A methionine at the very end of the target chain marked this site, on a short tail beside a sheet of mixed hydrophobic and charged side chains. The target was elongation factor 1-beta from Euryarchaeota, and the binder was an antibody Fv. All structures and binding outcomes here were predicted by computation, and none came from an assay.

Target sequence: MGEVVATVKLMPESPDVDLEQMKIDAQNVVSEDAELHKIDEEPIAFGLVALNVMFIIDDGEGGTEIVEEKLAKLPNVNSVEVLDVRRLM

Starting binder: VH: QVQLVQSGAEVKKPGSSVKVSCKASGYTSGYYAYEWVRQAPGQGLEWMGIILTYKGNADYNQRFKGRVTITADESTSTAYMELSSLRSEDTAVYYCARRDLLEPYGEVLWGQGTLVTVSS VL: DIVMTQTPLSLSVTPGQPASISCRSSQSLLDDYGYQLLHWYLQKPGQSPQLLIYEGSNRASGVPDRFSGSGSGTDFTLKISRVEAEDVGVYYCMQSVAWRSTFGQGTKLEIK

Folding the sequences together gives this model.
Amino acid sequence: MGEVVATVKLMPESPDVDLEQMKIDAQNVVSEDAELHKIDEEPIAFGLVALNVMFIIDDGEGGTEIVEEKLAKLPNVNSVEVLDVRRLM
Amino acid sequence: QVQLVQSGAEVKKPGSSVKVSCKASGYTSGYYAYEWVRQAPGQGLEWMGIILTYKGNADYNQRFKGRVTITADESTSTAYMELSSLRSEDTAVYYCARRDLLEPYGEVLWGQGTLVTVSS
Amino acid sequence: DIVMTQTPLSLSVTPGQPASISCRSSQSLLDDYGYQLLHWYLQKPGQSPQLLIYEGSNRASGVPDRFSGSGSGTDFTLKISRVEAEDVGVYYCMQSVAWRSTFGQGTKLEIK
């Protein structure tokens, strides 16, 4: 058991999603179980912009899956993809 | 752009201590590891220890049996390595290195090295 | 502690010829997330070490594609497809699996 840093990609439901509200929602969800490091925007196409969310969490019970599941339930999020997980300590 | 600049060469007597500094140029915040590696004349690289700036956790090569202490001062972006109870076999060039722990392709920066000569 | 063993310890190569360096570890360097925590450094004469290959097979920024790393678990190889004069120096493998990193003994590469 120890800390890991994870990066997950949030695809919005549509190009019309309020990205700033989506960031706030993601920050609130992540902070329940982890330490948010940053959220970056990644333009995809046709006005669609994904959010790349990096956070630090203990990889013990549940690990990153708890955060992934909560993010996937956000109303303006279409999908969550784990891009990377690396041991911090 | 960021450089690690180490303190200057030192000549020490057996039984004394040395403290080498390693300063990162420019302000940087993040999750870094500073590692210390030494190289005796004509010899290979020997890992000495590591400090993580997040929470200040440190760990050491057991070969040094508590003679080495690594610290970091985040306010000055400077890491330190102190080696006590010096012996002639501690004569070496001491390097610091810094890695970014949060990026997959993080930079590994190396200081220029600090010669420590232990002579009786 | 994880012991890293390099072979050969010295290598003399004609420019333009390939070179190969082996590194073996006393235990697996595969971490829980699928990374091979084995890295290759070059120390050119009079210089600090520089990263060449990280995590088994990834070239560090600015490293020419004539350098390649391969292997897994306990057995790793660094290859130089065509050695150039600037490649002289000492090559080290290093593991980072358990925080307490260890280096191999080094392999001195010379041009003949």

Binder residues are labelled VH or VL, with numbering sequential along each chain, not by an antibody scheme. The starting binder served as the first running best.

Trial 1 changed VL Asp32 to Glu in CDR-L1, where the aspartate formed a salt bridge with target Arg87. The variant's predicted affinity seemed about the same as that of the running best. Glutamate kept the bridge, and VL Tyr33 picked up target Arg86, but the longer acid also came near target Asp59, whose like charge may have offset any benefit. Aspartate stayed.

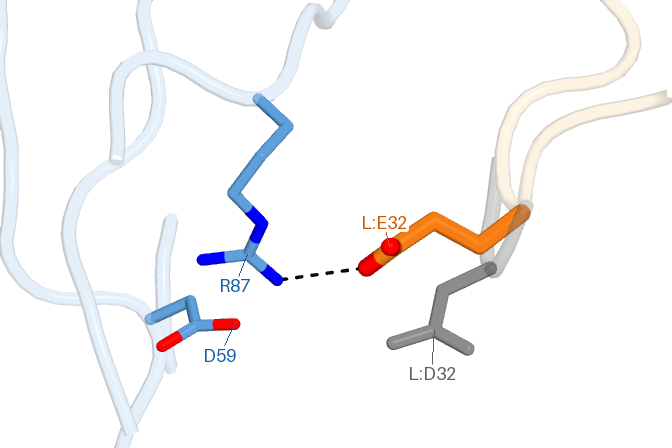
VL Asp32 (gray) to Glu (orange), with target Asp59 and Arg87 in blue. Dashes in these pictures mark polar contacts in a single prediction; only those that persist from model to model count as bonds in the text.

Trial 2 changed VH Leu101 to Ile in CDR-H3, where the leucine rested against target Leu88. Compared with the running best, this binder showed essentially no change in computed affinity and was set aside. Isoleucine also met Leu88, apparently serving equally well. Elsewhere, VH Tyr54 reached target Ile56 while VH Tyr31 left Leu88.

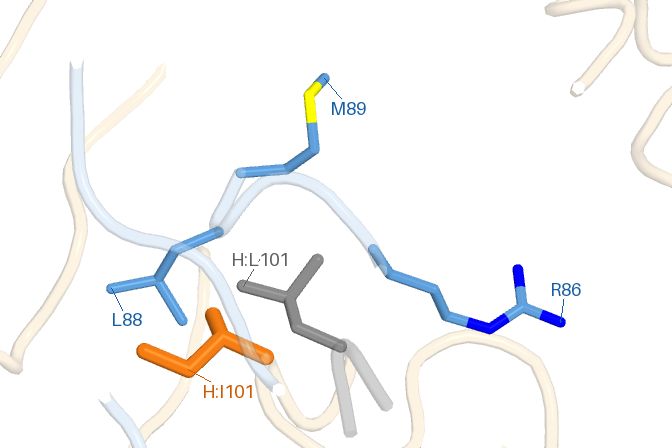
VH Leu101 to Ile, with target Arg86, Leu88 and Met89.

Trial 3 changed VL Tyr33 to Trp. This CDR-L1 tyrosine lay against target Val4 and Val85 and hydrogen-bonded to target Asp59. Predicted binding was diminished, and the edit was dropped. The variant could not be placed reliably on the target, so a poor fit for the bulkier indole was only a guess at the cause.

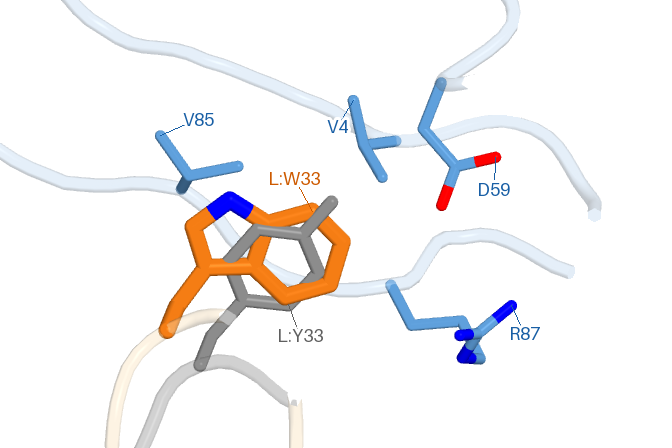
VL Tyr33 to Trp, with target Val4, Asp59, Val85 and Arg87.

Trial 4 changed VH Leu102 to Ile in CDR-H3, where the leucine touched Val5 and His37 on the target's sheet. Modelled affinity appeared level with the running best. Isoleucine added target Met54 and Ile56 to those contacts and VL Tyr33 gained target Arg87, while VH Tyr31 lost target Leu88. The wider contact brought no evident advantage, and leucine remained.

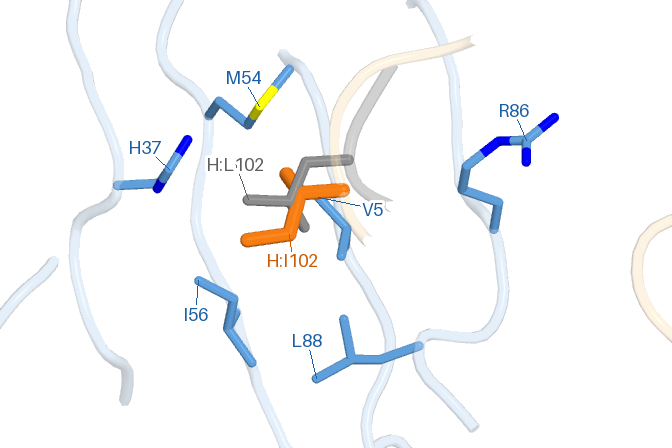
VH Leu102 to Ile, with target Val5, His37, Met54 and Ile56.

Trial 5 changed VL Tyr33 to His, again replacing the ring that met target Val4, Val85 and Asp59. Against the running best, this binder showed a large loss of predicted affinity and was rejected. No trustworthy bound arrangement emerged. A smaller, more polar ring might have covered the valines poorly, but there were no contacts to confirm that.

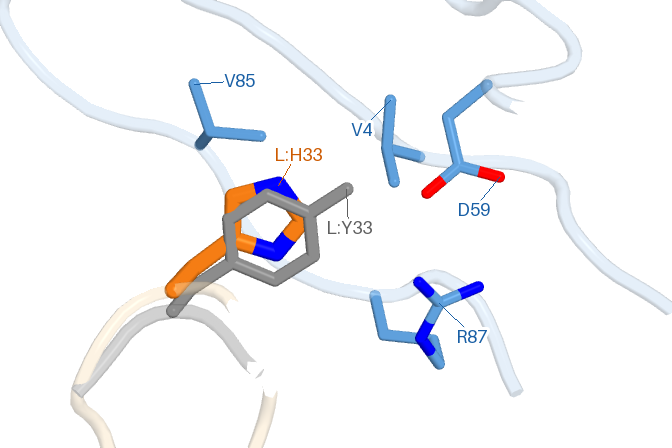
VL Tyr33 to His, with target Val4, Asp59, Val85 and Arg87.

Trial 6 changed VH Glu103 to Arg, reversing the charge of a CDR-H3 residue that only grazed target Lys38. Computed binding was preserved. Arginine found no lasting partner, although VH Leu102 gained target Met54 and VH Pro104 settled against target Arg86. The position probably contributed little in this background, and glutamate was retained.

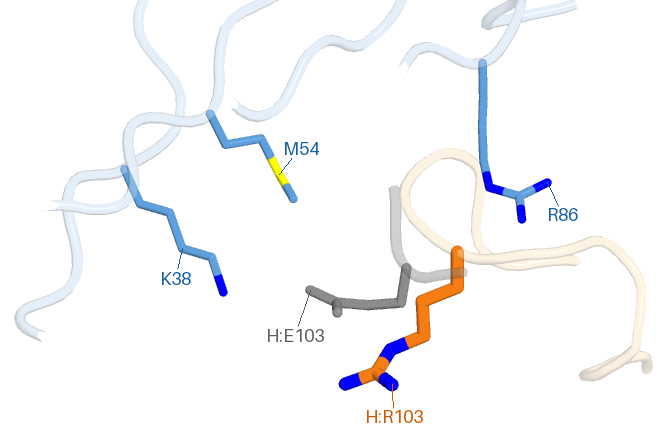
VH Glu103 to Arg, with target Lys38, Met54 and Arg86.

Trial 7 changed VH Pro104 to Thr in CDR-H3, where the proline just brushed target Arg86. Expected affinity was seemingly the same as for the running best. Threonine leaned more fully on Arg86, but proline stayed. The loop apparently did not depend on proline's backbone constraint.

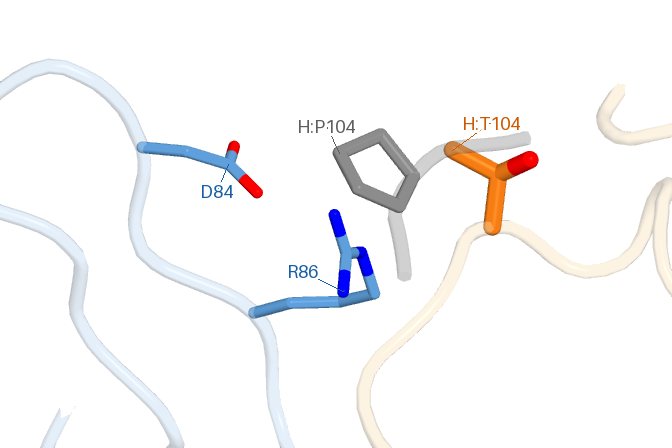
VH Pro104 to Thr, with target Asp84 and Arg86.

Trial 8 changed VH Leu101 to Met, at the contact with target Leu88. Relative to the running best, the binder showed no real change in predicted affinity and was not kept. Methionine held that contact, VH Pro104 gained target Arg86, and VH Tyr31 lost Leu88. As with isoleucine, one aliphatic side chain seemed as good as another here.

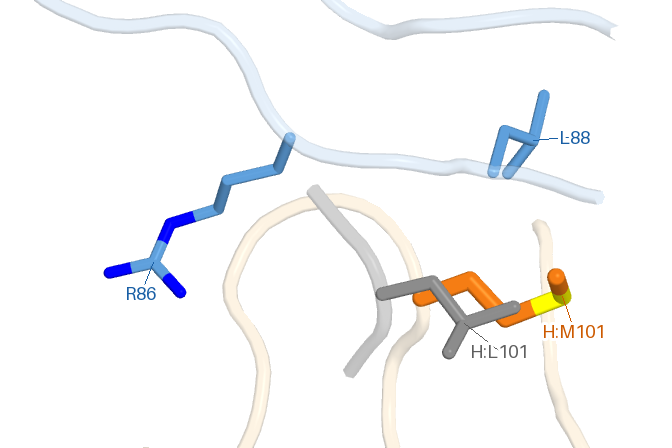
VH Leu101 to Met, with target Arg86 and Leu88.

Trial 9 changed VL Tyr35 to His in CDR-L1. The tyrosine hydrogen-bonded to target Asp84 and lay against target Arg86. Predicted binding was enhanced, and this variant became the running best. Histidine kept both interactions, while nearby VL Tyr33 gained contact with target Arg87. The compact ring may have let the loop settle better, though its own contacts did not explain the gain.

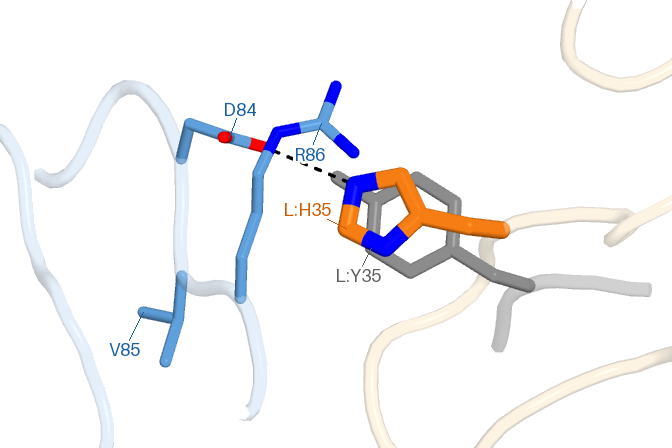
VL Tyr35 to His, with target Asp84, Val85 and Arg86.

Trial 10 changed VH Leu52 to Met in CDR-H2, where the leucine touched the target's terminal Met89. Computed affinity looked unchanged from the running best, which now carried VL His35. The new methionine also contacted Met89, suggesting an even exchange of hydrophobic side chains, and it was not adopted.

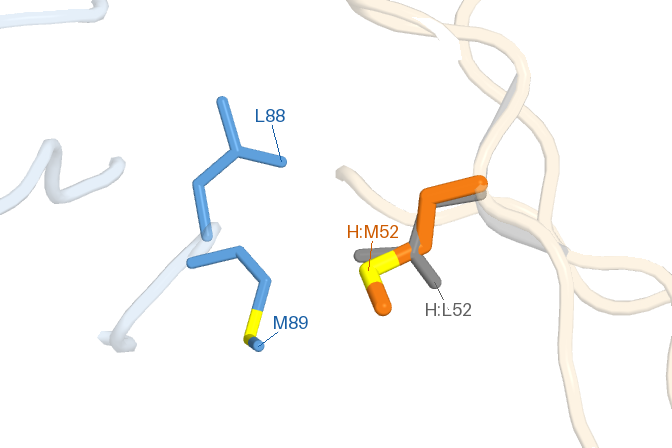
VH Leu52 to Met, with target Leu88 and Met89.

Trial 11 changed VL His35 to Asp, replacing the ring that bonded to target Asp84 and touched target Arg86. Compared with the running best, the binder showed a large loss of modelled affinity, so histidine stayed. Its position on the target was uncertain. Plausibly, the carboxylate repelled Asp84 and, unlike tyrosine or histidine, offered neither a hydrogen-bond donor nor a ring for Arg86.

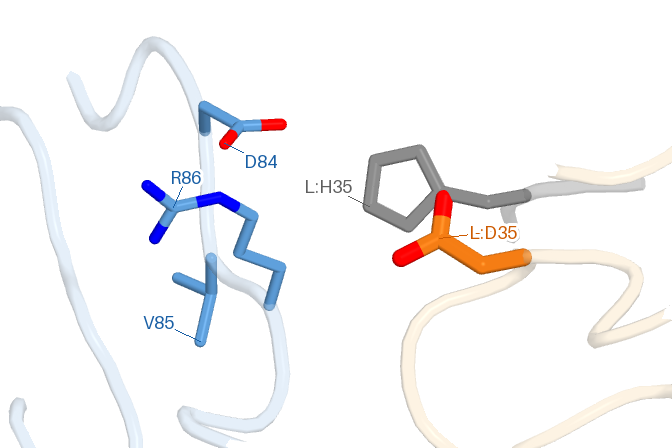
VL His35 to Asp, with target Asp84, Val85 and Arg86.

Trial 12 changed VH Tyr54 to Phe in CDR-H2. The tyrosine hydrogen-bonded to target Glu3 and sat against Glu3, Leu88 and Met89. Predicted binding was preserved. Phenylalanine lost Glu3 but held the target's tail residues, suggesting that the hydroxyl was dispensable at this stage. With nothing gained, tyrosine remained.

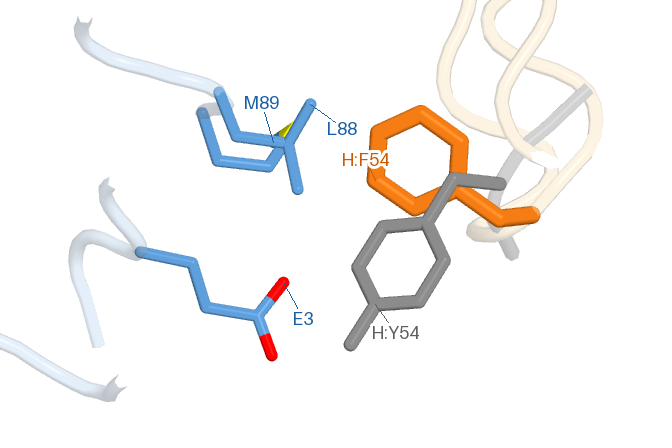
VH Tyr54 to Phe, with target Glu3, Leu88 and Met89.

Trial 13 changed VL Tyr33 to Ser, removing a side chain that now touched target Val4, Val85 and Arg87 and bonded to Asp59. Expected affinity appeared lower than that of the running best, and the edit was discarded. Serine hydrogen-bonded to the backbone of Val85 but lost the other interactions. That bond probably could not replace the ring's coverage of the valines.

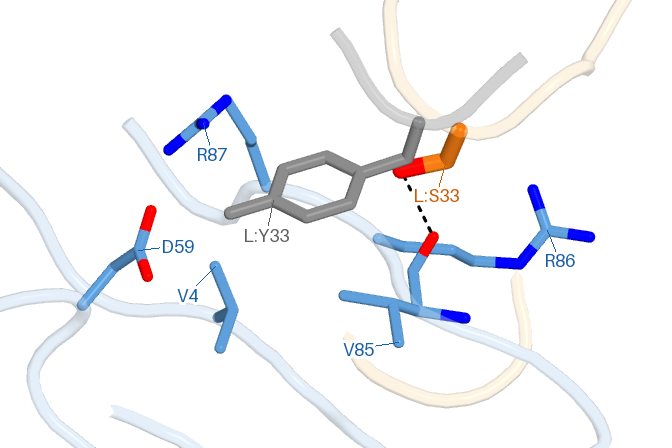
VL Tyr33 to Ser, with target Val4, Asp59, Val85, Arg86 and Arg87.

Trial 14 changed VH Leu52 to Asp, replacing a hydrophobic contact to target Met89 with a short acid. Against the running best, this binder showed a large gain in predicted affinity and took its place. Aspartate itself hardly reached Met89. However, VH Ile50 now met that residue, and VH Tyr54 gained a hydrogen bond to target Glu35 and contact with target Ile56. VL Tyr33 lost its bond to target Asp59 and its contact with Arg87. Being smaller and more polar than leucine or methionine, aspartate may have let CDR-H2 seat differently, with the benefit arising through its neighbours.

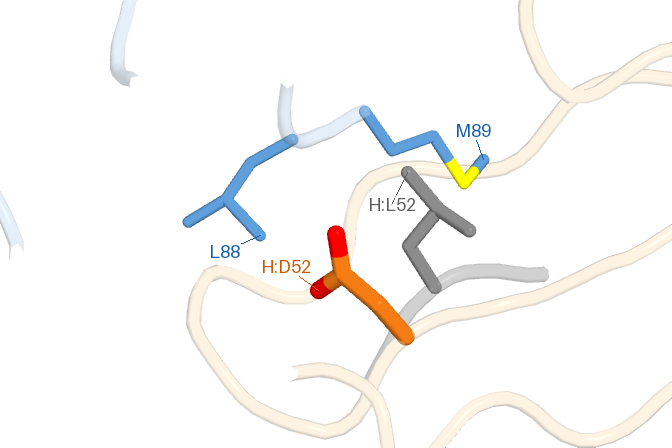
VH Leu52 to Asp, with target Leu88 and Met89.

Trial 15 retried VH Pro104 to Thr in this new background, where proline rested on target Arg86. Modelled binding was preserved. Threonine also lay against Arg86, which may explain the tie, although VH Leu101 lost target Leu88. Proline was again retained.

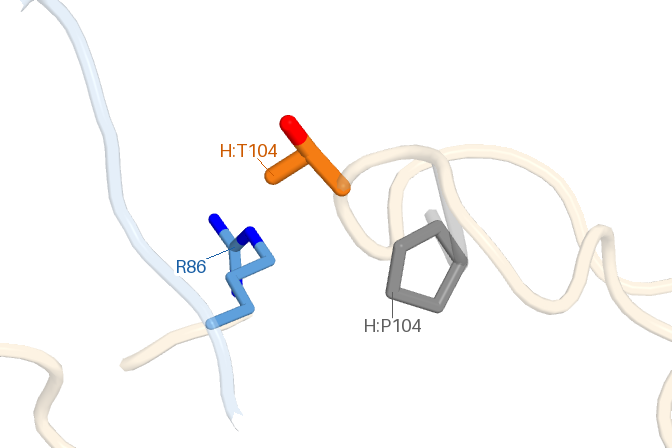
VH Pro104 to Thr beside target Arg86, with the old binder laid onto the new pose.

Trial 16 changed VH Leu101 to Tyr, putting an aromatic side chain where leucine touched target Leu88. Predicted affinity seemed higher than that of the running best, and the edit was kept. Tyrosine contacted both Leu88 and Met89 and hydrogen-bonded to the Met89 backbone, while VH Tyr31 lost its bond to target Glu35. The ring's reach and its hydroxyl likely supplied what leucine, isoleucine and methionine lacked, though the latter two were tried in an earlier background.

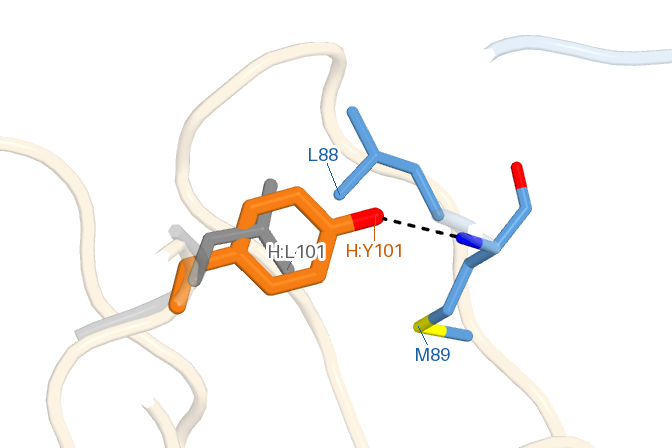
VH Leu101 to Tyr, with target Leu88 and Met89.

The best design overall combined VL Tyr35 to His, VH Leu52 to Asp and VH Leu101 to Tyr. It was predicted to bind far better than the start, and its interface was modelled with confidence.

Final binder: VH: QVQLVQSGAEVKKPGSSVKVSCKASGYTSGYYAYEWVRQAPGQGLEWMGIIDTYKGNADYNQRFKGRVTITADESTSTAYMELSSLRSEDTAVYYCARRDYLEPYGEVLWGQGTLVTVSS VL: DIVMTQTPLSLSVTPGQPASISCRSSQSLLDDYGHQLLHWYLQKPGQSPQLLIYEGSNRASGVPDRFSGSGSGTDFTLKISRVEAEDVGVYYCMQSVAWRSTFGQGTKLEIK

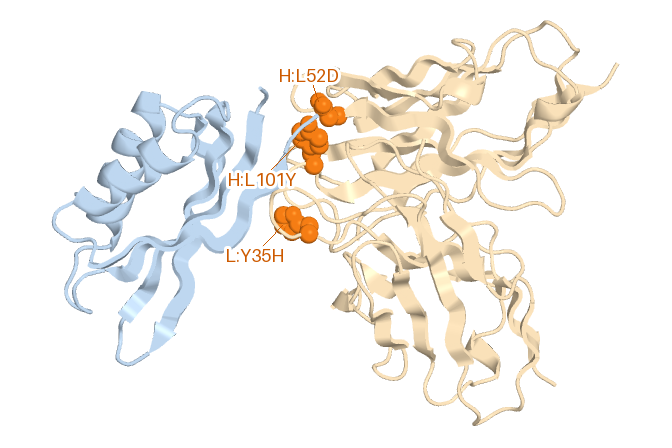
The whole final complex, with the target pale blue, the binder pale orange and the side chains that differ from the start as orange spheres.

Taken together, the predictions favored a binder that closed around the target's Leu88 and Met89 and hydrogen-bonded to the tail's backbone. That meant tyrosine at VH 101 and a short, polar aspartate at VH 52, in preference to the aliphatic residues tried. In the final model, VH Ile50, Tyr54 and Asn57 and VL Trp99 completed the enclosure, and VH Leu102 covered target Val5, His37 and Ile56. Salt bridges joined VH Lys55 to target Glu3, VH Glu103 to target Lys38, and VL Glu55 to target Arg86.

Along the target strand from Asp84 to Arg87, the predictions favored tyrosine at VL 33, over target Val4 and Val85, and a hydrogen-bonding ring at VL 35, with histidine ahead of tyrosine. The choices to avoid were tryptophan, serine and especially histidine at VL 33, and aspartate at VL 35, facing target Asp84. The substitutions tried at VL 32 and VH 54, 102, 103 and 104 made little difference to computed binding, even when they added contacts.